User: The target is a Gfo/Idh/MocA family oxidoreductase from Arachnia propionica.

Target sequence: MTIGIAVIGAGMAGKAHAAAYRVAPTLYESTLPDLRYVSTGDMNAEVGREAARRYGYERSDTDWRAIADDPDIQVVSVVIANSLHLEVVRGLIEAGKHVLCEKPLSDTLASARKMADLAREAFSVVRIGLTYRRQLPPGHALAGPPVPQR

Starting minibinder: MTLEELFEKAVKKMEEGNVEFGIPMIAAIIMYALAKIVNPDDEDVKKSEKALRKELKILIEELEDDDDN

Reply: All structures and binding effects discussed here come from a model, so they are predictions and not experimental findings.

User: What does M31->D do in the binder's second helix?

Reply: It is disfavored by the calculation, so the starting design remains the parent. M31 lies against the target's A24, L27, Y28 and L32, whereas aspartate reaches only Y28 and the binder shifts. A short, charged side chain probably suits this largely nonpolar patch poorly.

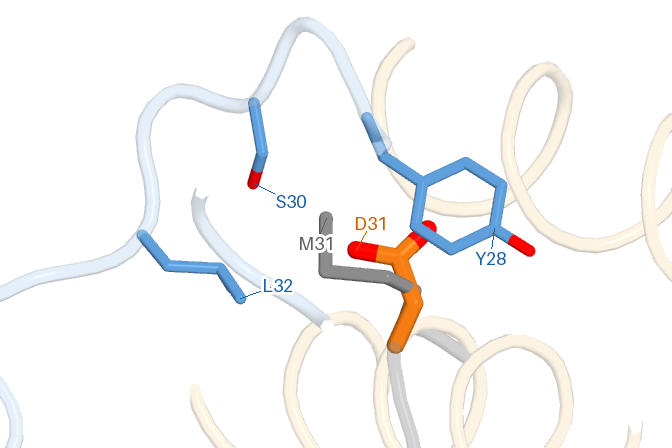
M31->D near the target's Y28, S30 and L32, with the old side chain gray, the new one orange and target residues blue. In every panel, a dashed line is a polar contact in that particular model; some don't hold up in repeat predictions, and the text doesn't count them.

User: How about I23->L with A27->E, in the same helix?

Reply: Predicted affinity is much lower, and both are dropped. Leucine keeps the target's A16 and A20 but loses V23, while glutamate trades the target's A24 for L27. The binder's I26 and I30 also lose some packing. Forcing a large, charged group between closely fitted helices is a plausible cause, though this variant cannot separate the substitutions.

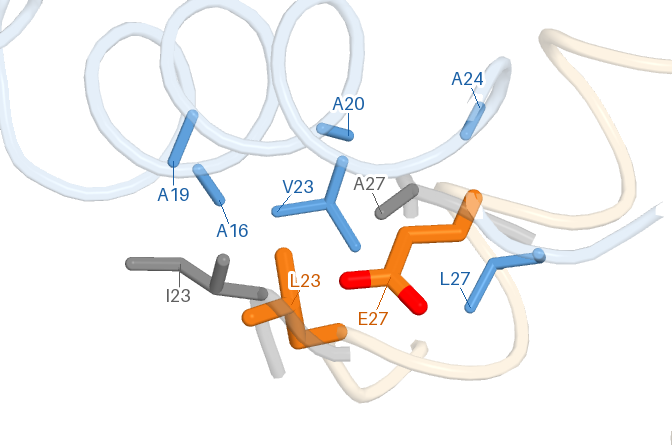
I23->L and A27->E beside the target's A16, A20, V23, A24 and L27.

User: What about A35->G in helix 2 together with D44->E in helix 3?

Reply: The pair is predicted to be damaging and is not kept. Position 35 only grazes the target's L32 either way. D44 hydrogen-bonds to the target's T31 and rests on S30, but here glutamate merely brushes E29 and T31, and the binder's A27 and I30 lose packing. Glycine can destabilize a helix, yet either change could be responsible.

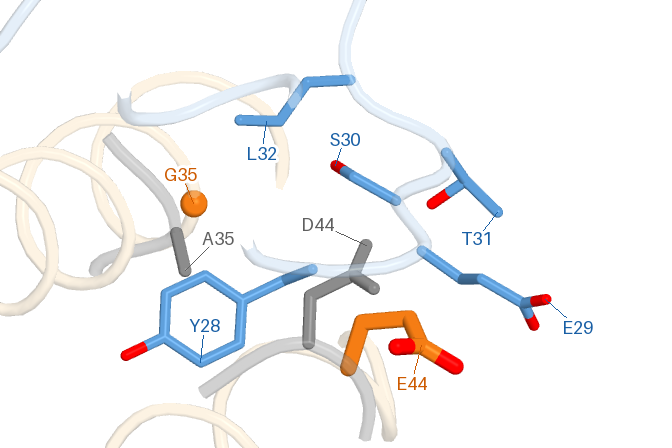
A35->G and D44->E by the target's Y28 to L32.

User: And K47->H, further along helix 3?

Reply: Predicted affinity is about the same, so the parent stays. Lysine lies on the target's Y28 and hydrogen-bonds to the backbone of E29. Histidine retains only the Y28 contact, which suggests that the hydrogen bond is dispensable.

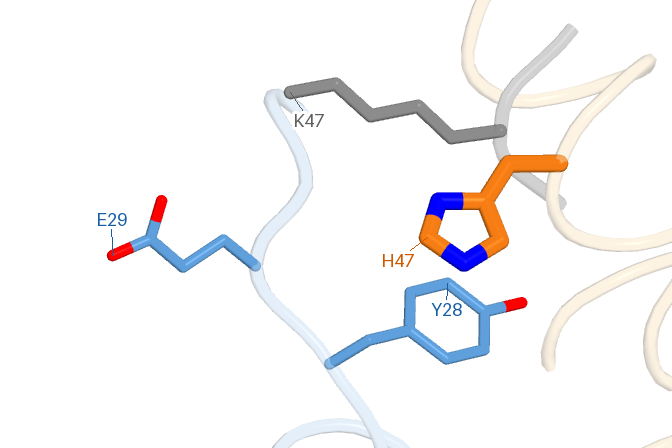
K47->H with the target's Y28 and E29.

User: What happens with D42->H and S48->G, both in helix 3?

Reply: The calculation disfavors them, and neither is carried forward. Position 42 scarcely meets the target's T31 before or after, while glycine gives up serine's contact with the target's Y28. Helix 2 loses some packing too. Since the K47->H variant lost that serine contact without a predicted penalty, a more flexible helix or the change at 42 may matter more.

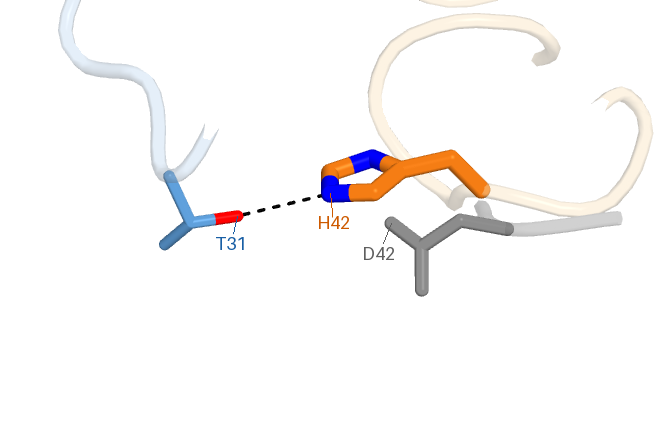
D42->H near the target's T31.

User: How does I26->M fare in helix 2?

Reply: Predicted affinity is lower, so isoleucine stays. Both side chains touch the target's A16, H17 and A20, although the binder moves and its A27 exchanges the target's A20 for L27. The contacts offer no clear explanation; the stiffer, branched isoleucine may simply fit better.

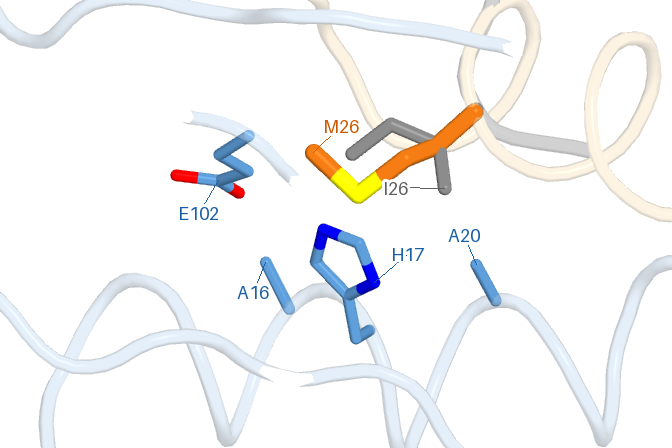
I26->M among the target's A16, H17, A20 and E102.

User: What about reversing a charge in helix 1 with E4->R?

Reply: It is predicted to be tolerated, with no gain to justify keeping it. Glutamate rests on the target's P145, and arginine just skims L136. Neither the charge nor the proline contact appears important.

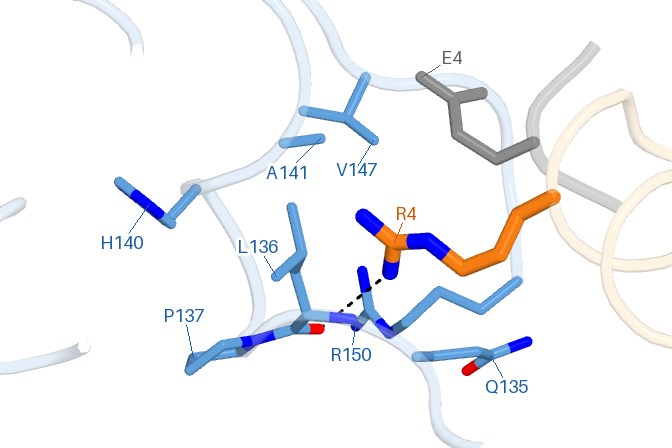
E4->R near the target's L136, P137 and H140.

User: And E20->K, in the loop before helix 2?

Reply: The calculation is indifferent, and the parent is unchanged. The binder's E20 sits near the target's like-charged E102. Lysine removes that pairing but finds no stable partner, so any repulsion was probably weak.

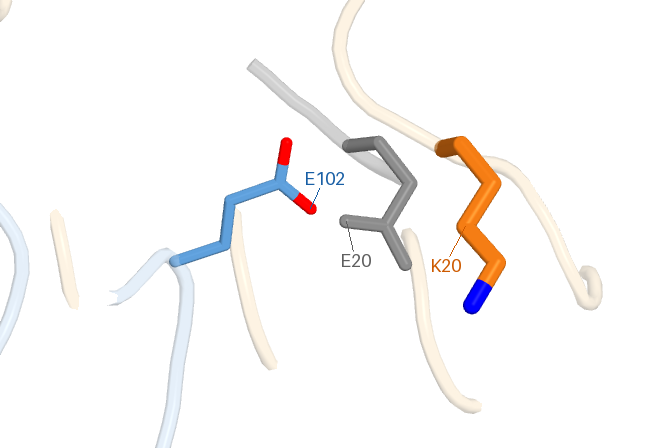
E20->K and the target's E102.

User: What if helix 1 takes both E4->I and E15->V?

Reply: Predicted affinity hardly moves, and the pair is left behind. Position 4 loses the target's P145, while position 15 has no lasting contact before or after. Added hydrophobicity presumably offers little when it has nothing to pack against.

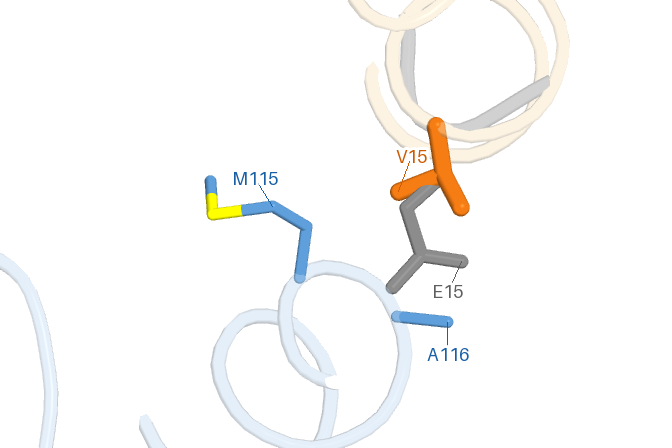
E15->V with the target's M115 and A116.

User: What does the uncharged E20->Q do?

Reply: It is predicted to be neutral, so E20 remains. Like lysine, glutamine ends the like-charge pairing with the target's E102 without forming a persistent contact. Charge at this loop position seems to matter little.

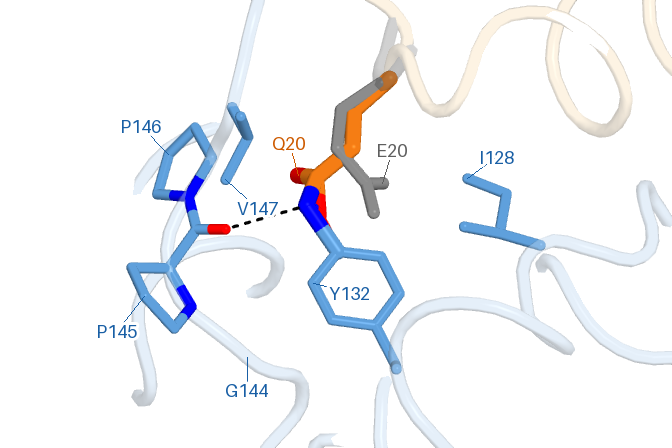
E20->Q with the target's I128, Y132 and P145.

User: What about D44->E by itself?

Reply: It is favored by the calculation, and this variant becomes the parent. Glutamate preserves aspartate's hydrogen bonds to the target's T31, including its backbone, adds one to S30, and packs against both residues. The extra methylene probably lets the carboxylate reach this polar loop more comfortably. Elsewhere, the binder's A27 picks up the target's L27, and A51 replaces S48 against the target's Y28. This result also points to A35->G as the liability in the earlier pair.

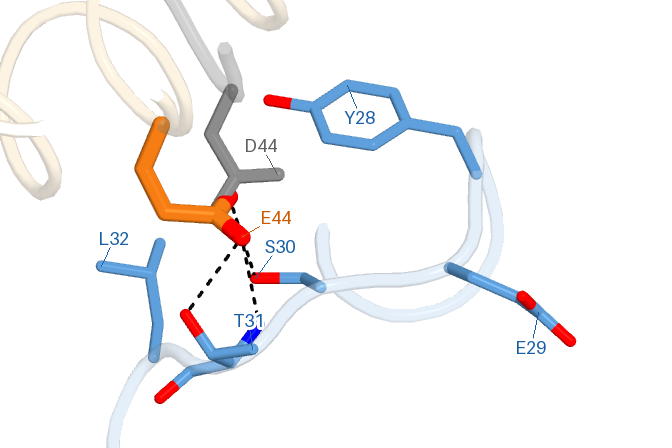
D44->E beside the target's Y28, E29, S30, T31 and L32.

User: On that parent, how do I23->T and I37->A in helix 2 fare?

Reply: They are predicted to be severely damaging and are discarded. Of the target's A16, A20 and V23, threonine holds only A20, while alanine at 37 still reaches the target's H98. The binder's A27 and I30 lose packing as well. A polar group on the nonpolar helix face is a likely problem, but the smaller residue at 37 may contribute.

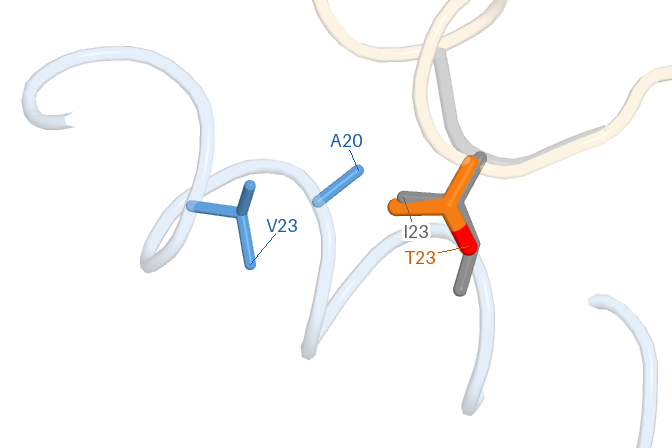
I23->T by the target's A20 and V23.

User: What about E15->D in helix 1?

Reply: Predicted affinity is essentially unchanged, and the parent stands. E15 has only a faint contact with the target's L130, and the shorter aspartate has none that lasts. The position looks peripheral.

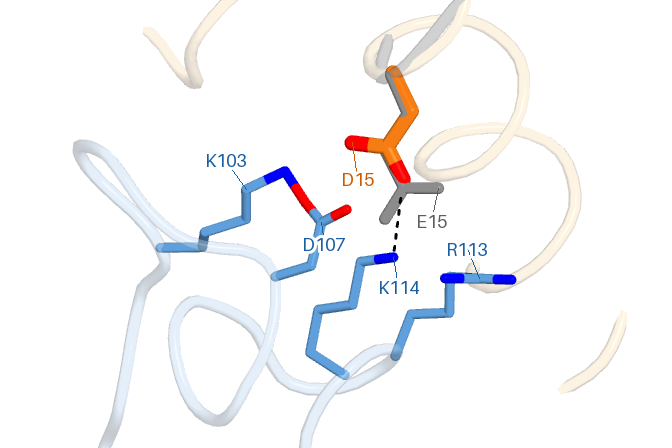
E15->D with the target's K103, D107, R113 and K114.

User: And I30->M combined with L34->T in helix 2?

Reply: The calculation strongly disfavors the combination, so it is set aside. I30 sits on the target's A20, Y21 and A24; methionine keeps Y21 but leaves the alanines for L35 and L100. L34 covers the target's I3, L35 and V75 in the strands, whereas threonine touches I3 and L32. Both changes disturb hydrophobic packing, and their shares of the penalty are unknown.

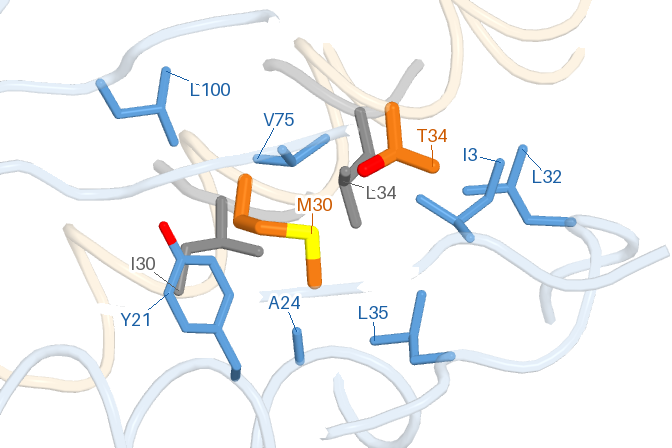
I30->M and L34->T among the target's I3, Y21, A24, L32, L35, V75 and L100.

User: What does I23->V do?

Reply: It is predicted to be tolerated, without displacing the parent. Valine maintains isoleucine's contacts with the target's A16, A20 and V23, adds A19, and leaves the binder in place. A branched, nonpolar side chain seems sufficient even when slightly smaller. Threonine has a similar shape, so its hydroxyl may have hurt the earlier variant.

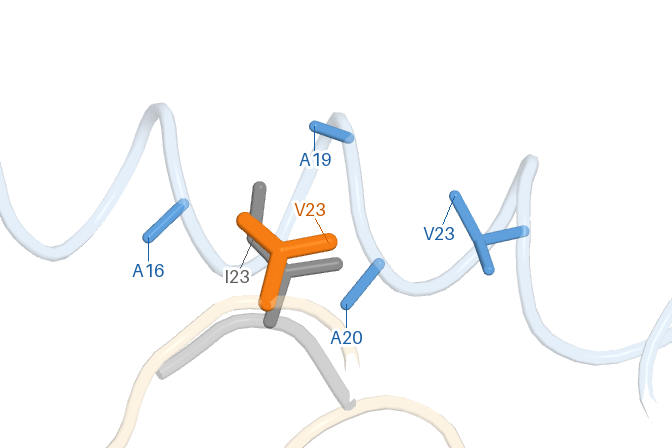
I23->V against the target's A16, A19, A20 and V23.

User: How about A33->H and I37->H, a turn apart in helix 2?

Reply: Predicted affinity is higher, and both pass into the new parent. A33 only skims the target's L100, and its replacement lightly touches V75, H98 and V99. At 37, packing on the target's H98 dwindles to a slight contact. The binder resettles: its V38 moves from the target's L32 onto V75 and H98, and its L34 moves from the target's I3 and L35 onto L32. The histidines' own contacts do not explain the gain, which may come from this rearrangement, and neither can be credited alone.

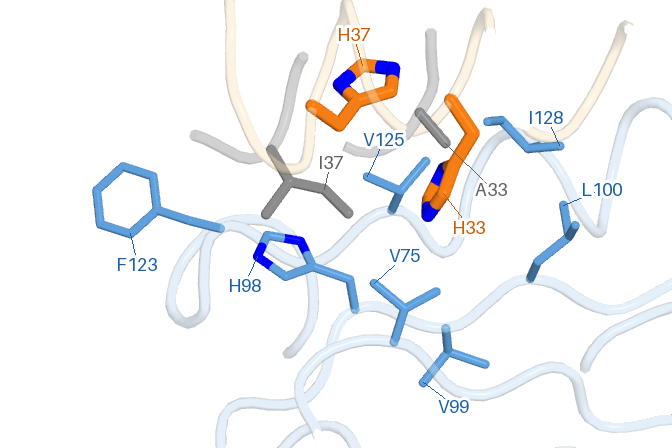
A33->H and I37->H near the target's V75, H98, V99 and L100.

User: What follows from V11->E in helix 1 with E20->D in the loop?

Reply: The calculation finds little difference, so neither is adopted. Both positions lack steady contacts in the parent. Glutamate now leans on the target's L142 and aspartate brushes T131, but these outlying contacts apparently add little.

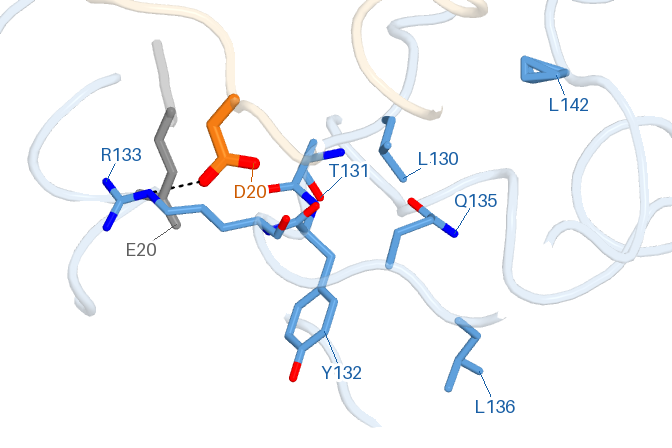
E20->D near the target's L130, T131, Y132 and L142.

User: And M31->Q in helix 2?

Reply: Predicted affinity is far lower, so methionine stays. Glutamine keeps the target's A24 and Y28 and forms hydrogen bonds to Y28 and S30, but loses L32. The binder's V38 also leaves the target's V75 and H98. Together with M31->D, this suggests that the site needs nonpolar bulk, for which new hydrogen bonds do not compensate.

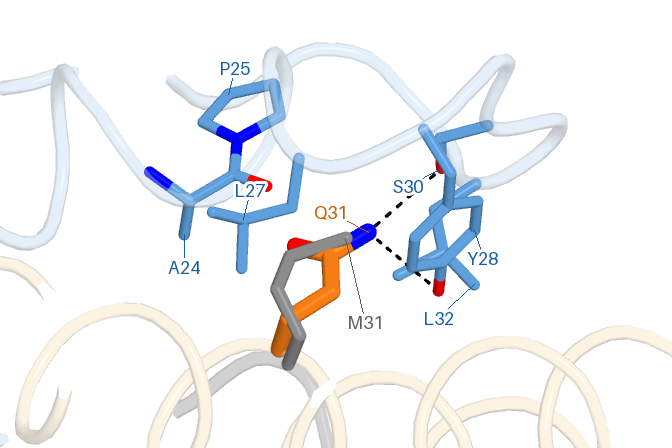
M31->Q among the target's A24, Y28, S30 and L32.

User: Which design comes out best overall?

Reply: It is the one carrying A33->H, I37->H and D44->E. The calculation favors it over the start and models its interface with confidence.

Final sequence: MTLEELFEKAVKKMEEGNVEFGIPMIAAIIMYHLAKHVNPDDEEVKKSEKALRKELKILIEELEDDDDN

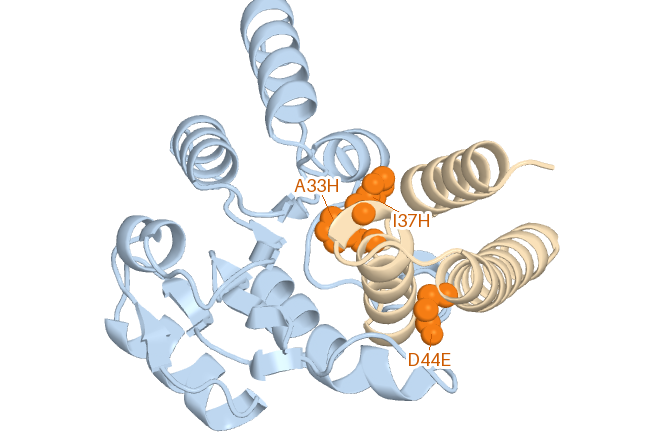
The final complex, with the target pale blue, the binder pale orange and the side chains changed by A33->H, I37->H and D44->E as orange spheres.

User: What does this target want from a binder?

Reply: The predictions favor a closely fitting, nonpolar face on binder helix 2, laid against the target's alanine-rich helix from A16 to L27. That means isoleucine or valine at binder position 23, isoleucine over methionine at 26, and methionine over polar residues at 31. A small A27 and hydrophobic I30 and L34 also look worth keeping, though they were changed only in pairs. Toward the target's strands, the histidine pair at 33 and 37 is favored, with the binder's V38 packing on the target's I3, V75 and H98.

On helix 3, the predictions prefer glutamate at 44 to hydrogen-bond with the target's loop at Y28, S30 and T31, while the binder's K47, S48 and A51 rest on that tyrosine. Binder positions 4, 11, 15 and 20 accept the substitutions tried with little predicted effect. The calculations argue against charged or polar groups in the nonpolar patch from 23 to 31, even when they form hydrogen bonds, and probably against glycine within the contacting helices.